The target was a DUF6471 domain-containing protein from the Terrabacteria group.

Target sequence: MGLKEEIKAYIVSSGWSITDLNTELNKINGTDSSVQNLSNKIRKGSLKYSEVLQIAEIIGYDIKWIKKEGK

Starting minibinder sequence: SASFRAPLEVAGRRFIFTGRHARIYERMLLLFDHYDDDFERRLEARVRALGDEPSDEAVFDALMSIARSKDPEELARIMRLAAQ

Structure prediction before any mutation:
Amino acid sequence: MGLKEEIKAYIVSSGWSITDLNTELNKINGTDSSVQNLSNKIRKGSLKYSEVLQIAEIIGYDIKWIKKEGK
Amino acid sequence: SASFRAPLEVAGRRFIFTGRHARIYERMLLLFDHYDDDFERRLEARVRALGDEPSDEAVFDALMSIARSKDPEELARIMRLAAQ
Repeated sequence: MGLKEEIKAYIVSSGWSITDLNTELNKINGTDSSVQNLSNKIRKGSLKYSEVLQIAEIIGYDIKWIKKEGK
Repeated sequence: SASFRAPLEVAGRRFIFTGRHARIYERMLLLFDHYDDDFERRLEARVRALGDEPSDEAVFDALMSIARSKDPEELARIMRLAAQ
């Protein structure tokens, strides 16, 4: 599963609507960006890592860096 | 909750989908791979062609028409997901 499919799967699994997610992101960031803009970022894979962390926090996931075996 | 009201900004105007239409639109925004720049360009053209004060329902119908033309099977899957 690629990065953009992964984020979509977590959002779907969480039960959050993209509209409510966008509203929460705007509140956190003090912005008024459209839900279409958020959709475009997800589809194009252009989310910043900071945006991914914010989304994860909102929908109830932790993101962890796991060191690969033998590295 | 607020997930049943979904705003669409197009052609310099704002439209609000409710109920089933909002659920379908939100699933399209997240899951419909064909909701791209070409899709948005077509939607803008369709909405402008509807005249000065198109209804939310007329805009939703335009949205469905474009989605069906690009990938009717994927649209059907999205509509099934929205019904759950």

All structures and effects on binding described here were predicted by computation, and none was measured in an experiment.

## Variant 1: E40S

The replacement E40S, in helix 2 of the binder, was predicted to be tolerated, with about the same affinity as the starting design. The glutamate had only grazed target Q36 and N40, and the shorter serine made no lasting contact, so there was probably little to lose. The starting design was retained.

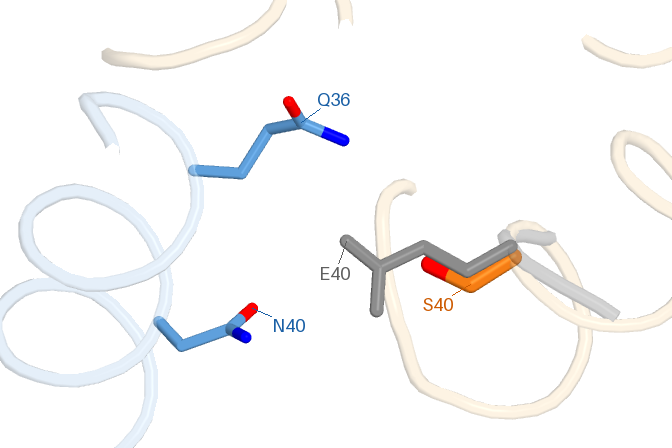
Binder replacement E40S is shown with the old side chain in gray, the new one in orange and target Q36 and N40 in blue. Each close-up shows one of several predicted models, with close polar atoms joined by dashes; the text counts only contacts that most of the models share.

## Variant 2: E26M

With E26M in binder helix 1, predicted affinity was much lower. The glutamate had hydrogen-bonded to target S17 and T19 and rested against I18 and T19. The variant could not be placed reliably on the target. Methionine is a poor hydrogen-bond acceptor, which suggested that the carboxylate mattered here.

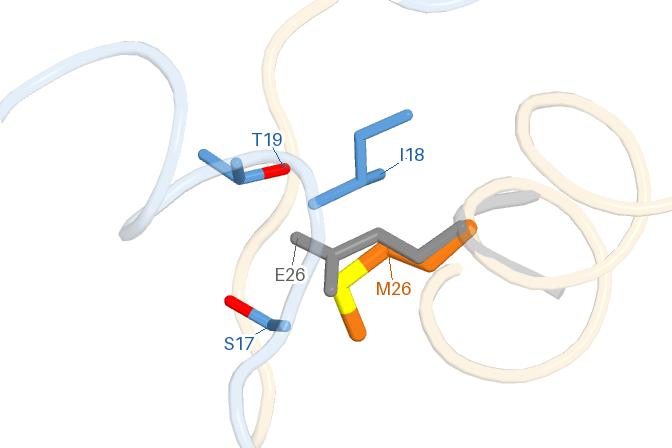
Binder replacement E26M is shown beside target S17, I18 and T19.

## Variant 3: P7L

P7L, in binder strand 1, was predicted to be damaging. The proline had made only marginal contact with target T19 and V35, and the leucine variant had no well-defined binding mode. Such light contacts did not explain the loss, although proline may have helped to shape the local backbone.

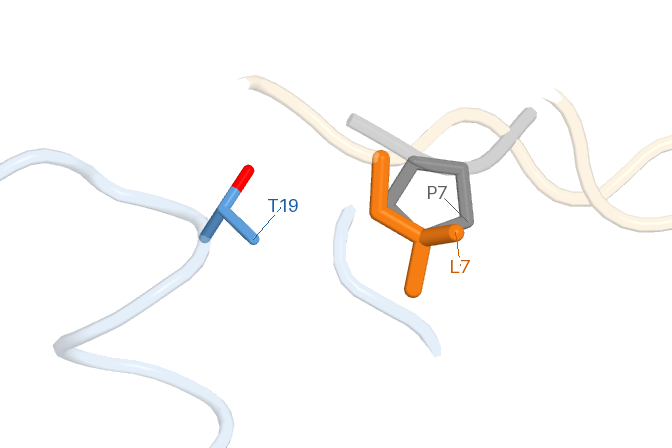
Binder replacement P7L is shown near target T19.

## Variant 4: E40M

Predicted affinity fell sharply with E40M in binder helix 2. No dependable complex was obtained, and the faint contacts of the glutamate with target Q36 and N40 offered no explanation. Since serine had been tolerated, the cause probably lay in adding a long hydrophobic side chain rather than in removing the charge.

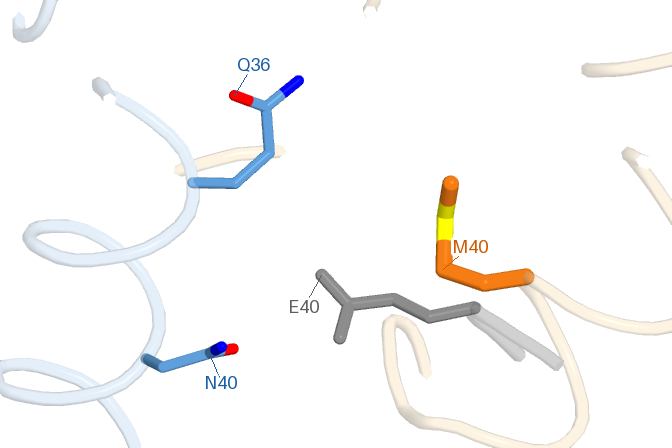
Target Q36 and N40 are drawn with binder replacement E40M.

## Variant 5: E9S and L29Q

Together, E9S in binder strand 1 and L29Q in helix 1 were predicted to be highly damaging. Binder E9 had formed a backbone hydrogen bond with target Q36. Binder L29 had lain against target I18, V35, Q36 and S39, with a backbone hydrogen bond to S39. The new contacts were uncertain. A polar amide may have suited this partly hydrophobic patch poorly, but the two effects could not be separated.

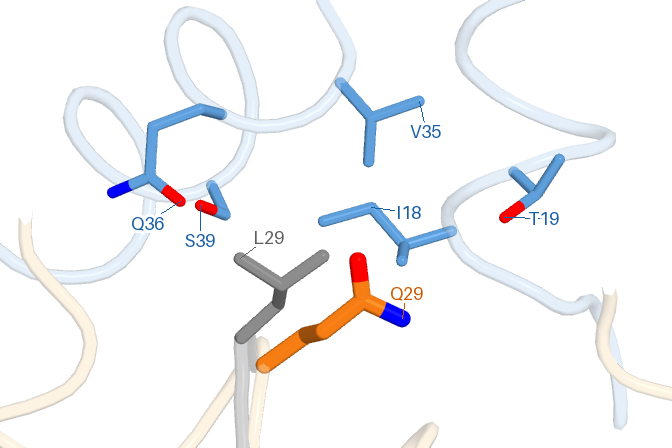
Binder replacement L29Q is shown among target I18, T19, V35, Q36 and S39.

## Variant 6: L29V

The single binder replacement L29V lowered predicted affinity, and the arrangement of the complex became uncertain. Valine is hydrophobic but shorter than leucine, so it may have failed to span target I18 and V35. Its branching next to the backbone is also less favorable in a helix.

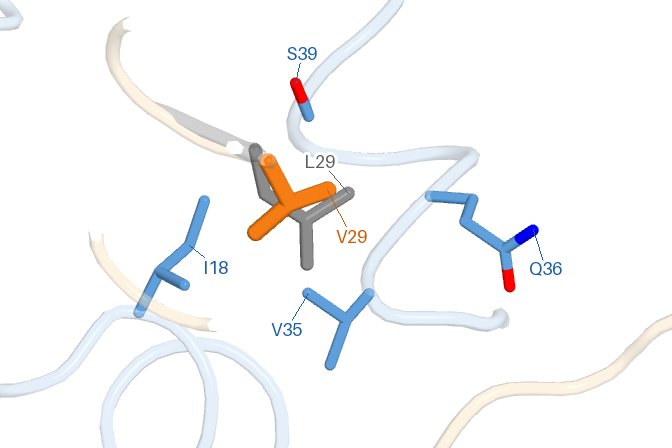
Binder replacement L29V is shown with target I18, V35, Q36 and S39.

## Variant 7: L29R and L30E

Combining L29R and L30E in binder helix 1 gave much lower predicted affinity. The leucines had covered neighboring surfaces, L29 around target I18 and V35, and L30 against target K8 and I11. No reliable placement emerged for the variant. Burying charges against these largely nonpolar surfaces was probably costly, even with a target lysine near the new glutamate.

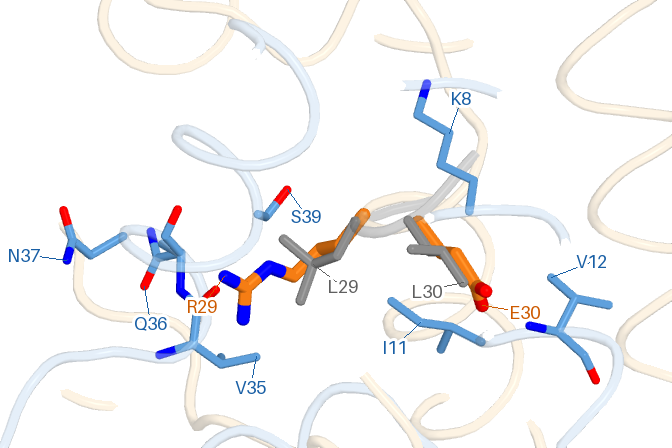
Binder replacements L29R and L30E are laid onto the earlier design's pose, with target K8, I11, V12, V35, Q36, N37 and S39.

## Variant 8: S3D, A6V and E26H

The binder replacements S3D, A6V and E26H were jointly predicted to be strongly damaging, and left the binding mode unresolved. S3, in the N-terminal loop, had made no persistent contact, and A6, in strand 1, had only brushed target T19. Losing the carboxylate that bonded to target S17 and T19 was a plausible cause, as with E26M, but was not isolated.

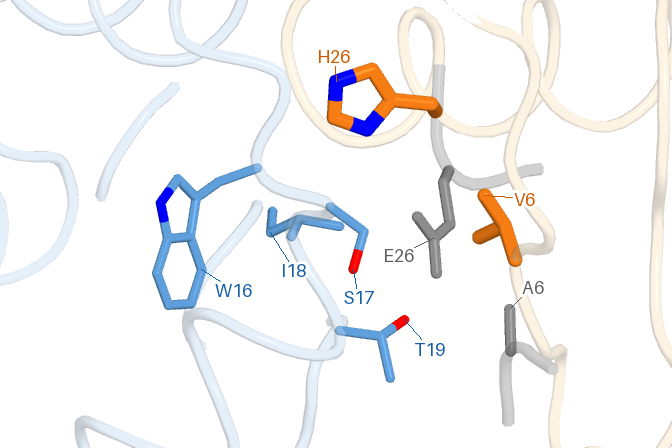
Binder replacements E26H and A6V are shown with target W16, S17, I18 and T19.

## Variant 9: A2S

A2S, in the binder's N-terminal loop, left predicted affinity essentially unchanged. Neither alanine nor serine engaged the target consistently, as would be expected outside the interface. The starting sequence remained the best design so far.

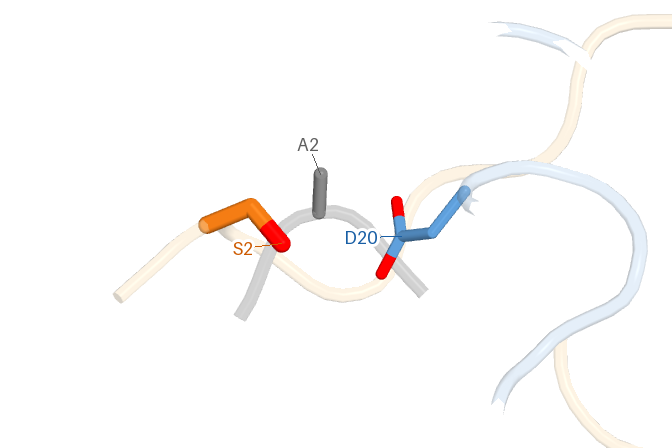
Binder replacement A2S is shown with target D20.

## Variant 10: A6H

A6H in binder strand 1 was predicted to be severely damaging. The alanine had been just within reach of target T19, whereas the histidine variant yielded no trustworthy complex. There may have been too little room for an imidazole ring.

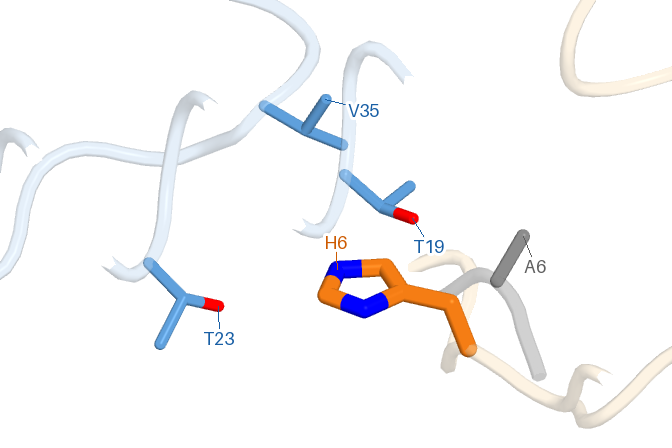
Target T19, T23 and V35 are drawn with binder replacement A6H.

## Variant 11: L29N

Predicted affinity was far lower with L29N in binder helix 1, and the new contacts could not be assigned. Asparagine resembles leucine in shape but is polar, making it an unlikely partner for target I18 and V35. With the milder loss from valine, this suggested that both hydrophobicity and fit mattered.

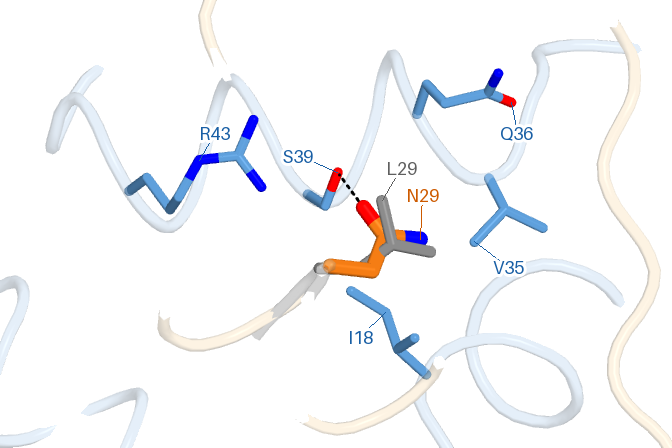
Binder replacement L29N is shown with target I18, V35, Q36, S39 and R43.

## Variant 12: S3N and Y35R

The binder loop replacements S3N and Y35R gave much higher predicted affinity, making this the best design so far. Unlike the serine, N3 touched and hydrogen-bonded to target D20. Binder Y35 had formed a backbone hydrogen bond with target R43, whereas R35 bonded to target S39 and lay against R43 despite their like charges.

Elsewhere, binder A6 met target V35, binder P7 gained a backbone hydrogen bond with target Q36, and binder R27 bonded to the backbone of target W16. Binder L8 and E9 lost their contacts with target Q36, as did binder L30 with target K8. The new polar interactions may have outweighed these losses, but neither replacement could be credited alone.

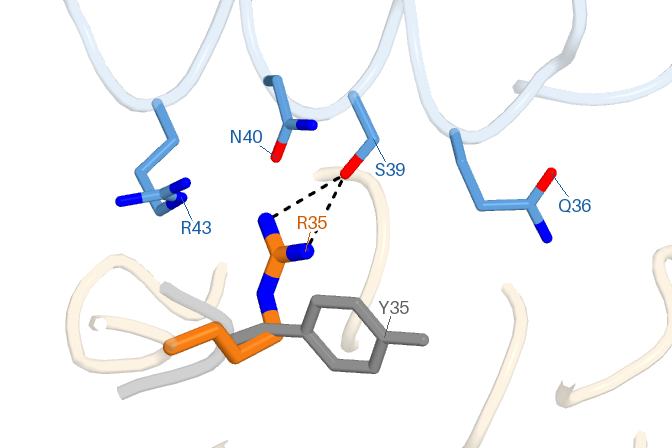
Binder replacement Y35R is shown beside target Q36, S39, N40 and R43.

## Variant 13: A6V and R35Y

Against the new best design so far, A6V with the reversion R35Y was predicted to be very damaging. Binder A6 had rested on target V35, but V6 only skimmed target T19. Binder Y35 recovered the backbone hydrogen bond with target R43 and lacked the arginine's bond to S39.

The backbone bond with target Q36 moved from binder P7 back to E9, and binder E26 and R27 lost their bonds to the target backbone at T19 and W16. This wider rearrangement may have contributed to the decline.

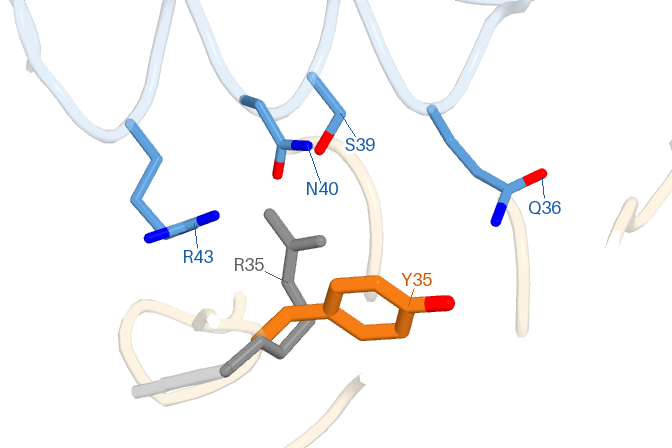
Binder reversion R35Y is shown with target Q36, S39, N40 and R43.

## Variant 14: E26D

E26D in binder helix 1 was predicted to be advantageous and was carried forward with N3 and R35. The glutamate had hydrogen-bonded to the side chain and backbone of target T19. Aspartate kept those bonds, added one to the backbone of target I18, and sat against S17 and I18. Binder S1 also gained contacts with target W16, S17 and D20.

Target I18 and T19 lay at the start of a helix, where exposed backbone amides readily donate hydrogen bonds. The shorter side chain probably positioned its carboxylate better to cap this helix.

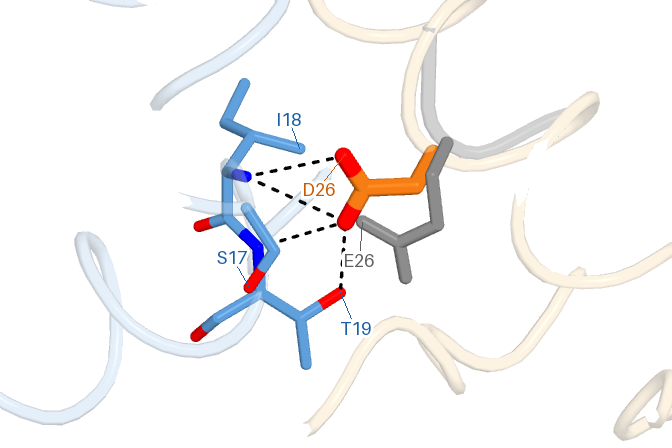
Target S17, I18 and T19 are drawn with binder replacement E26D.

## Variant 15: A6L, L29I and L31F

Predicted affinity dropped steeply when the binder carried A6L, L29I and L31F. In the best design so far, A6 had contacted target T19 and V35, L29 had covered target I18, V35 and S39, and L31 had leaned on target K8 and V12. The variant had no clear binding mode. All three side chains remained hydrophobic, so size or shape was the likelier problem, though the responsible position was unknown.

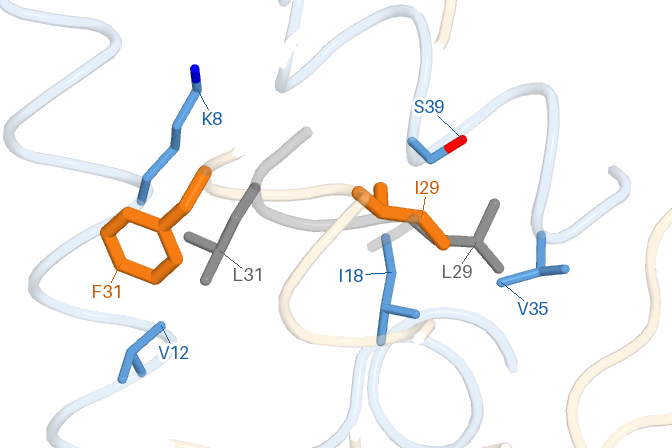
Binder replacements L29I and L31F are shown with target K8, V12, I18, V35 and S39.

## Variant 16: D26E and L30A

D26E and L30A, both in binder helix 1, were predicted to be highly damaging, and no reliable complex formed in the model. The first undid the favorable aspartate beside target S17, I18 and T19, while the second shortened the side chain that had met target I11. This sequence differed only by L30A from variant 12, which had a defined interface, so the missing leucine probably contributed.

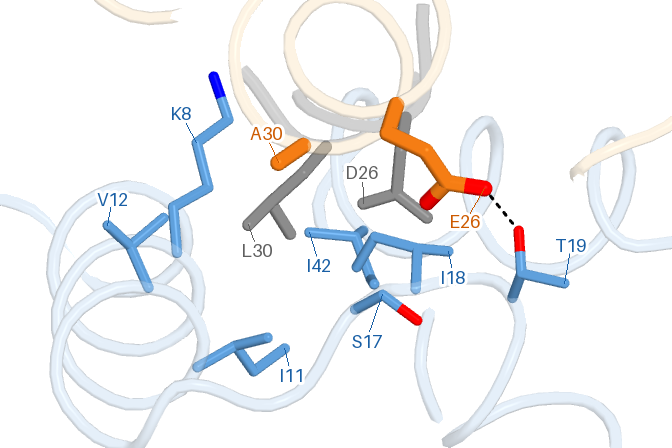
Binder replacements D26E and L30A are shown with target K8, I11, V12, S17, I18, T19 and I42.

## Variant 17: F4Y, L8T and Y25H

A binder with F4Y, L8T and Y25H had much lower predicted affinity. Loop residue 4 stayed against target S17. In strand 1, T8 hydrogen-bonded to target Q36, which the leucine had scarcely reached, while in helix 1, H25 lost the tyrosine's bond to that same residue. Binder S1 released target W16, S17 and D20, and binder L30 regained target K8. These mixed changes did not clearly explain so large a loss.

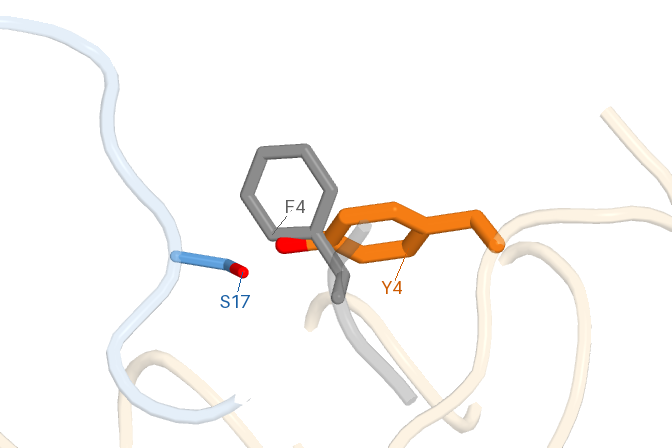
Binder replacement F4Y is shown beside target S17, with the old binder laid onto the new pose.

## Variant 18: A6V, Y25F and R35Y

With A6V, Y25F and R35Y, predicted affinity was higher, and all three binder replacements were kept. V6 rested against target T19, replacing the alanine's backbone bond to T19 and contact with V35. F25, lacking a hydroxyl, no longer bonded to target Q36. Y35 kept a backbone bond with target R43 and removed the nearby like charge, but gave up the bond to target S39.

Binder F4 gained contact with target T19, and binder E9 and L29 with target Q36, while binder S1 disengaged. A6V and R35Y had been unfavorable together in variant 13, so their effect apparently depended on F25, D26 or both.

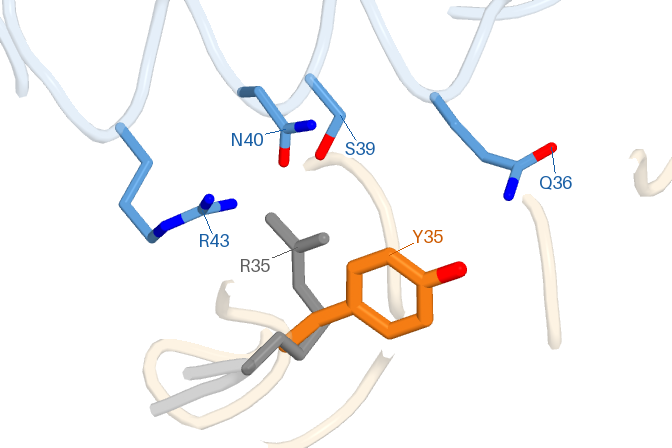
Target Q36, S39, N40 and R43 are drawn with binder replacement R35Y.

## Variant 19: L30Y and E40R

L30Y in binder helix 1 and E40R in helix 2 were together predicted to be strongly damaging. The tyrosine kept the leucine's contacts with target K8, I11 and I18 and also reached V12 and I42. The arginine lost the hydrogen bond that E40 by then made to target Q36.

Binder L29 gained target I18 and binder L31 gained target K8, but binder E9 and L29 lost target Q36, and the salt bridge from binder D37 to target K44 broke. The larger ring may have displaced the binder, or the added positive charge may have been unfavorable near target R43 and K44.

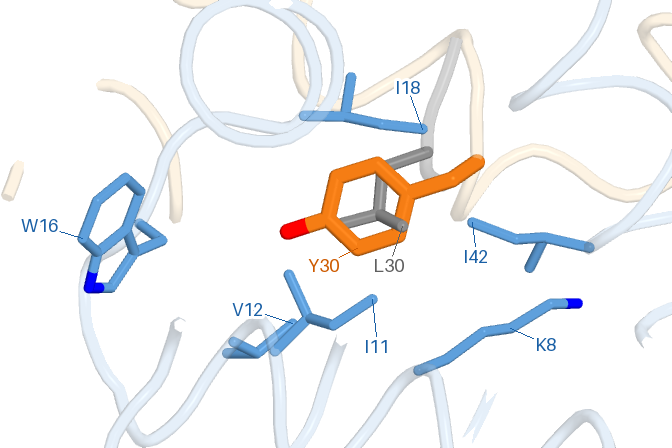
Binder replacement L30Y is shown among target K8, I11, V12, W16, I18 and I42.

## Final design and target preferences

Variant 18 was the best design overall, with a confidently modelled interface and much higher predicted affinity than the start. It carried S3N, A6V, Y25F and E26D, with position 35 back to tyrosine.

Final sequence: SANFRVPLEVAGRRFIFTGRHARIFDRMLLLFDHYDDDFERRLEARVRALGDEPSDEAVFDALMSIARSKDPEELARIMRLAAQ

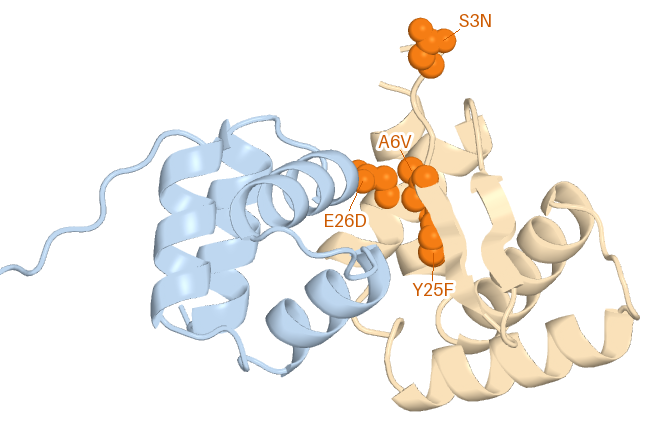
The final complex is shown with the target in pale blue, the binder in pale orange and side chains that differ from the start as orange spheres.

The predictions favored an interface centered on binder helix 1. Aspartate was preferred at position 26, where it bonded to target I18 and T19. Leucine was preferred at 29, against target V35, Q36 and S39, and the favored designs kept L30 against target K8, I11 and I18, with L31 beside target V12. Around this core, binder D33 formed a salt bridge with target K8, and binder D37 with target R43 and K44. Binder F4 and V6 covered target T19, while binder L8, E9 and E40 engaged target Q36.

The predictions disfavored losing the acid at binder position 26, placing polar or shorter residues at 29 or 30, and introducing histidine at 6, leucine at 7 or methionine at 40. Variants with aromatic rings at 30 or 31 also fared poorly, though only combinations were tested. Alanine or valine at 6 and arginine or tyrosine at 35 were acceptable depending on the surrounding sequence. Overall, the predictions favored closely fitting leucines flanked by well-placed acidic side chains over added bulk.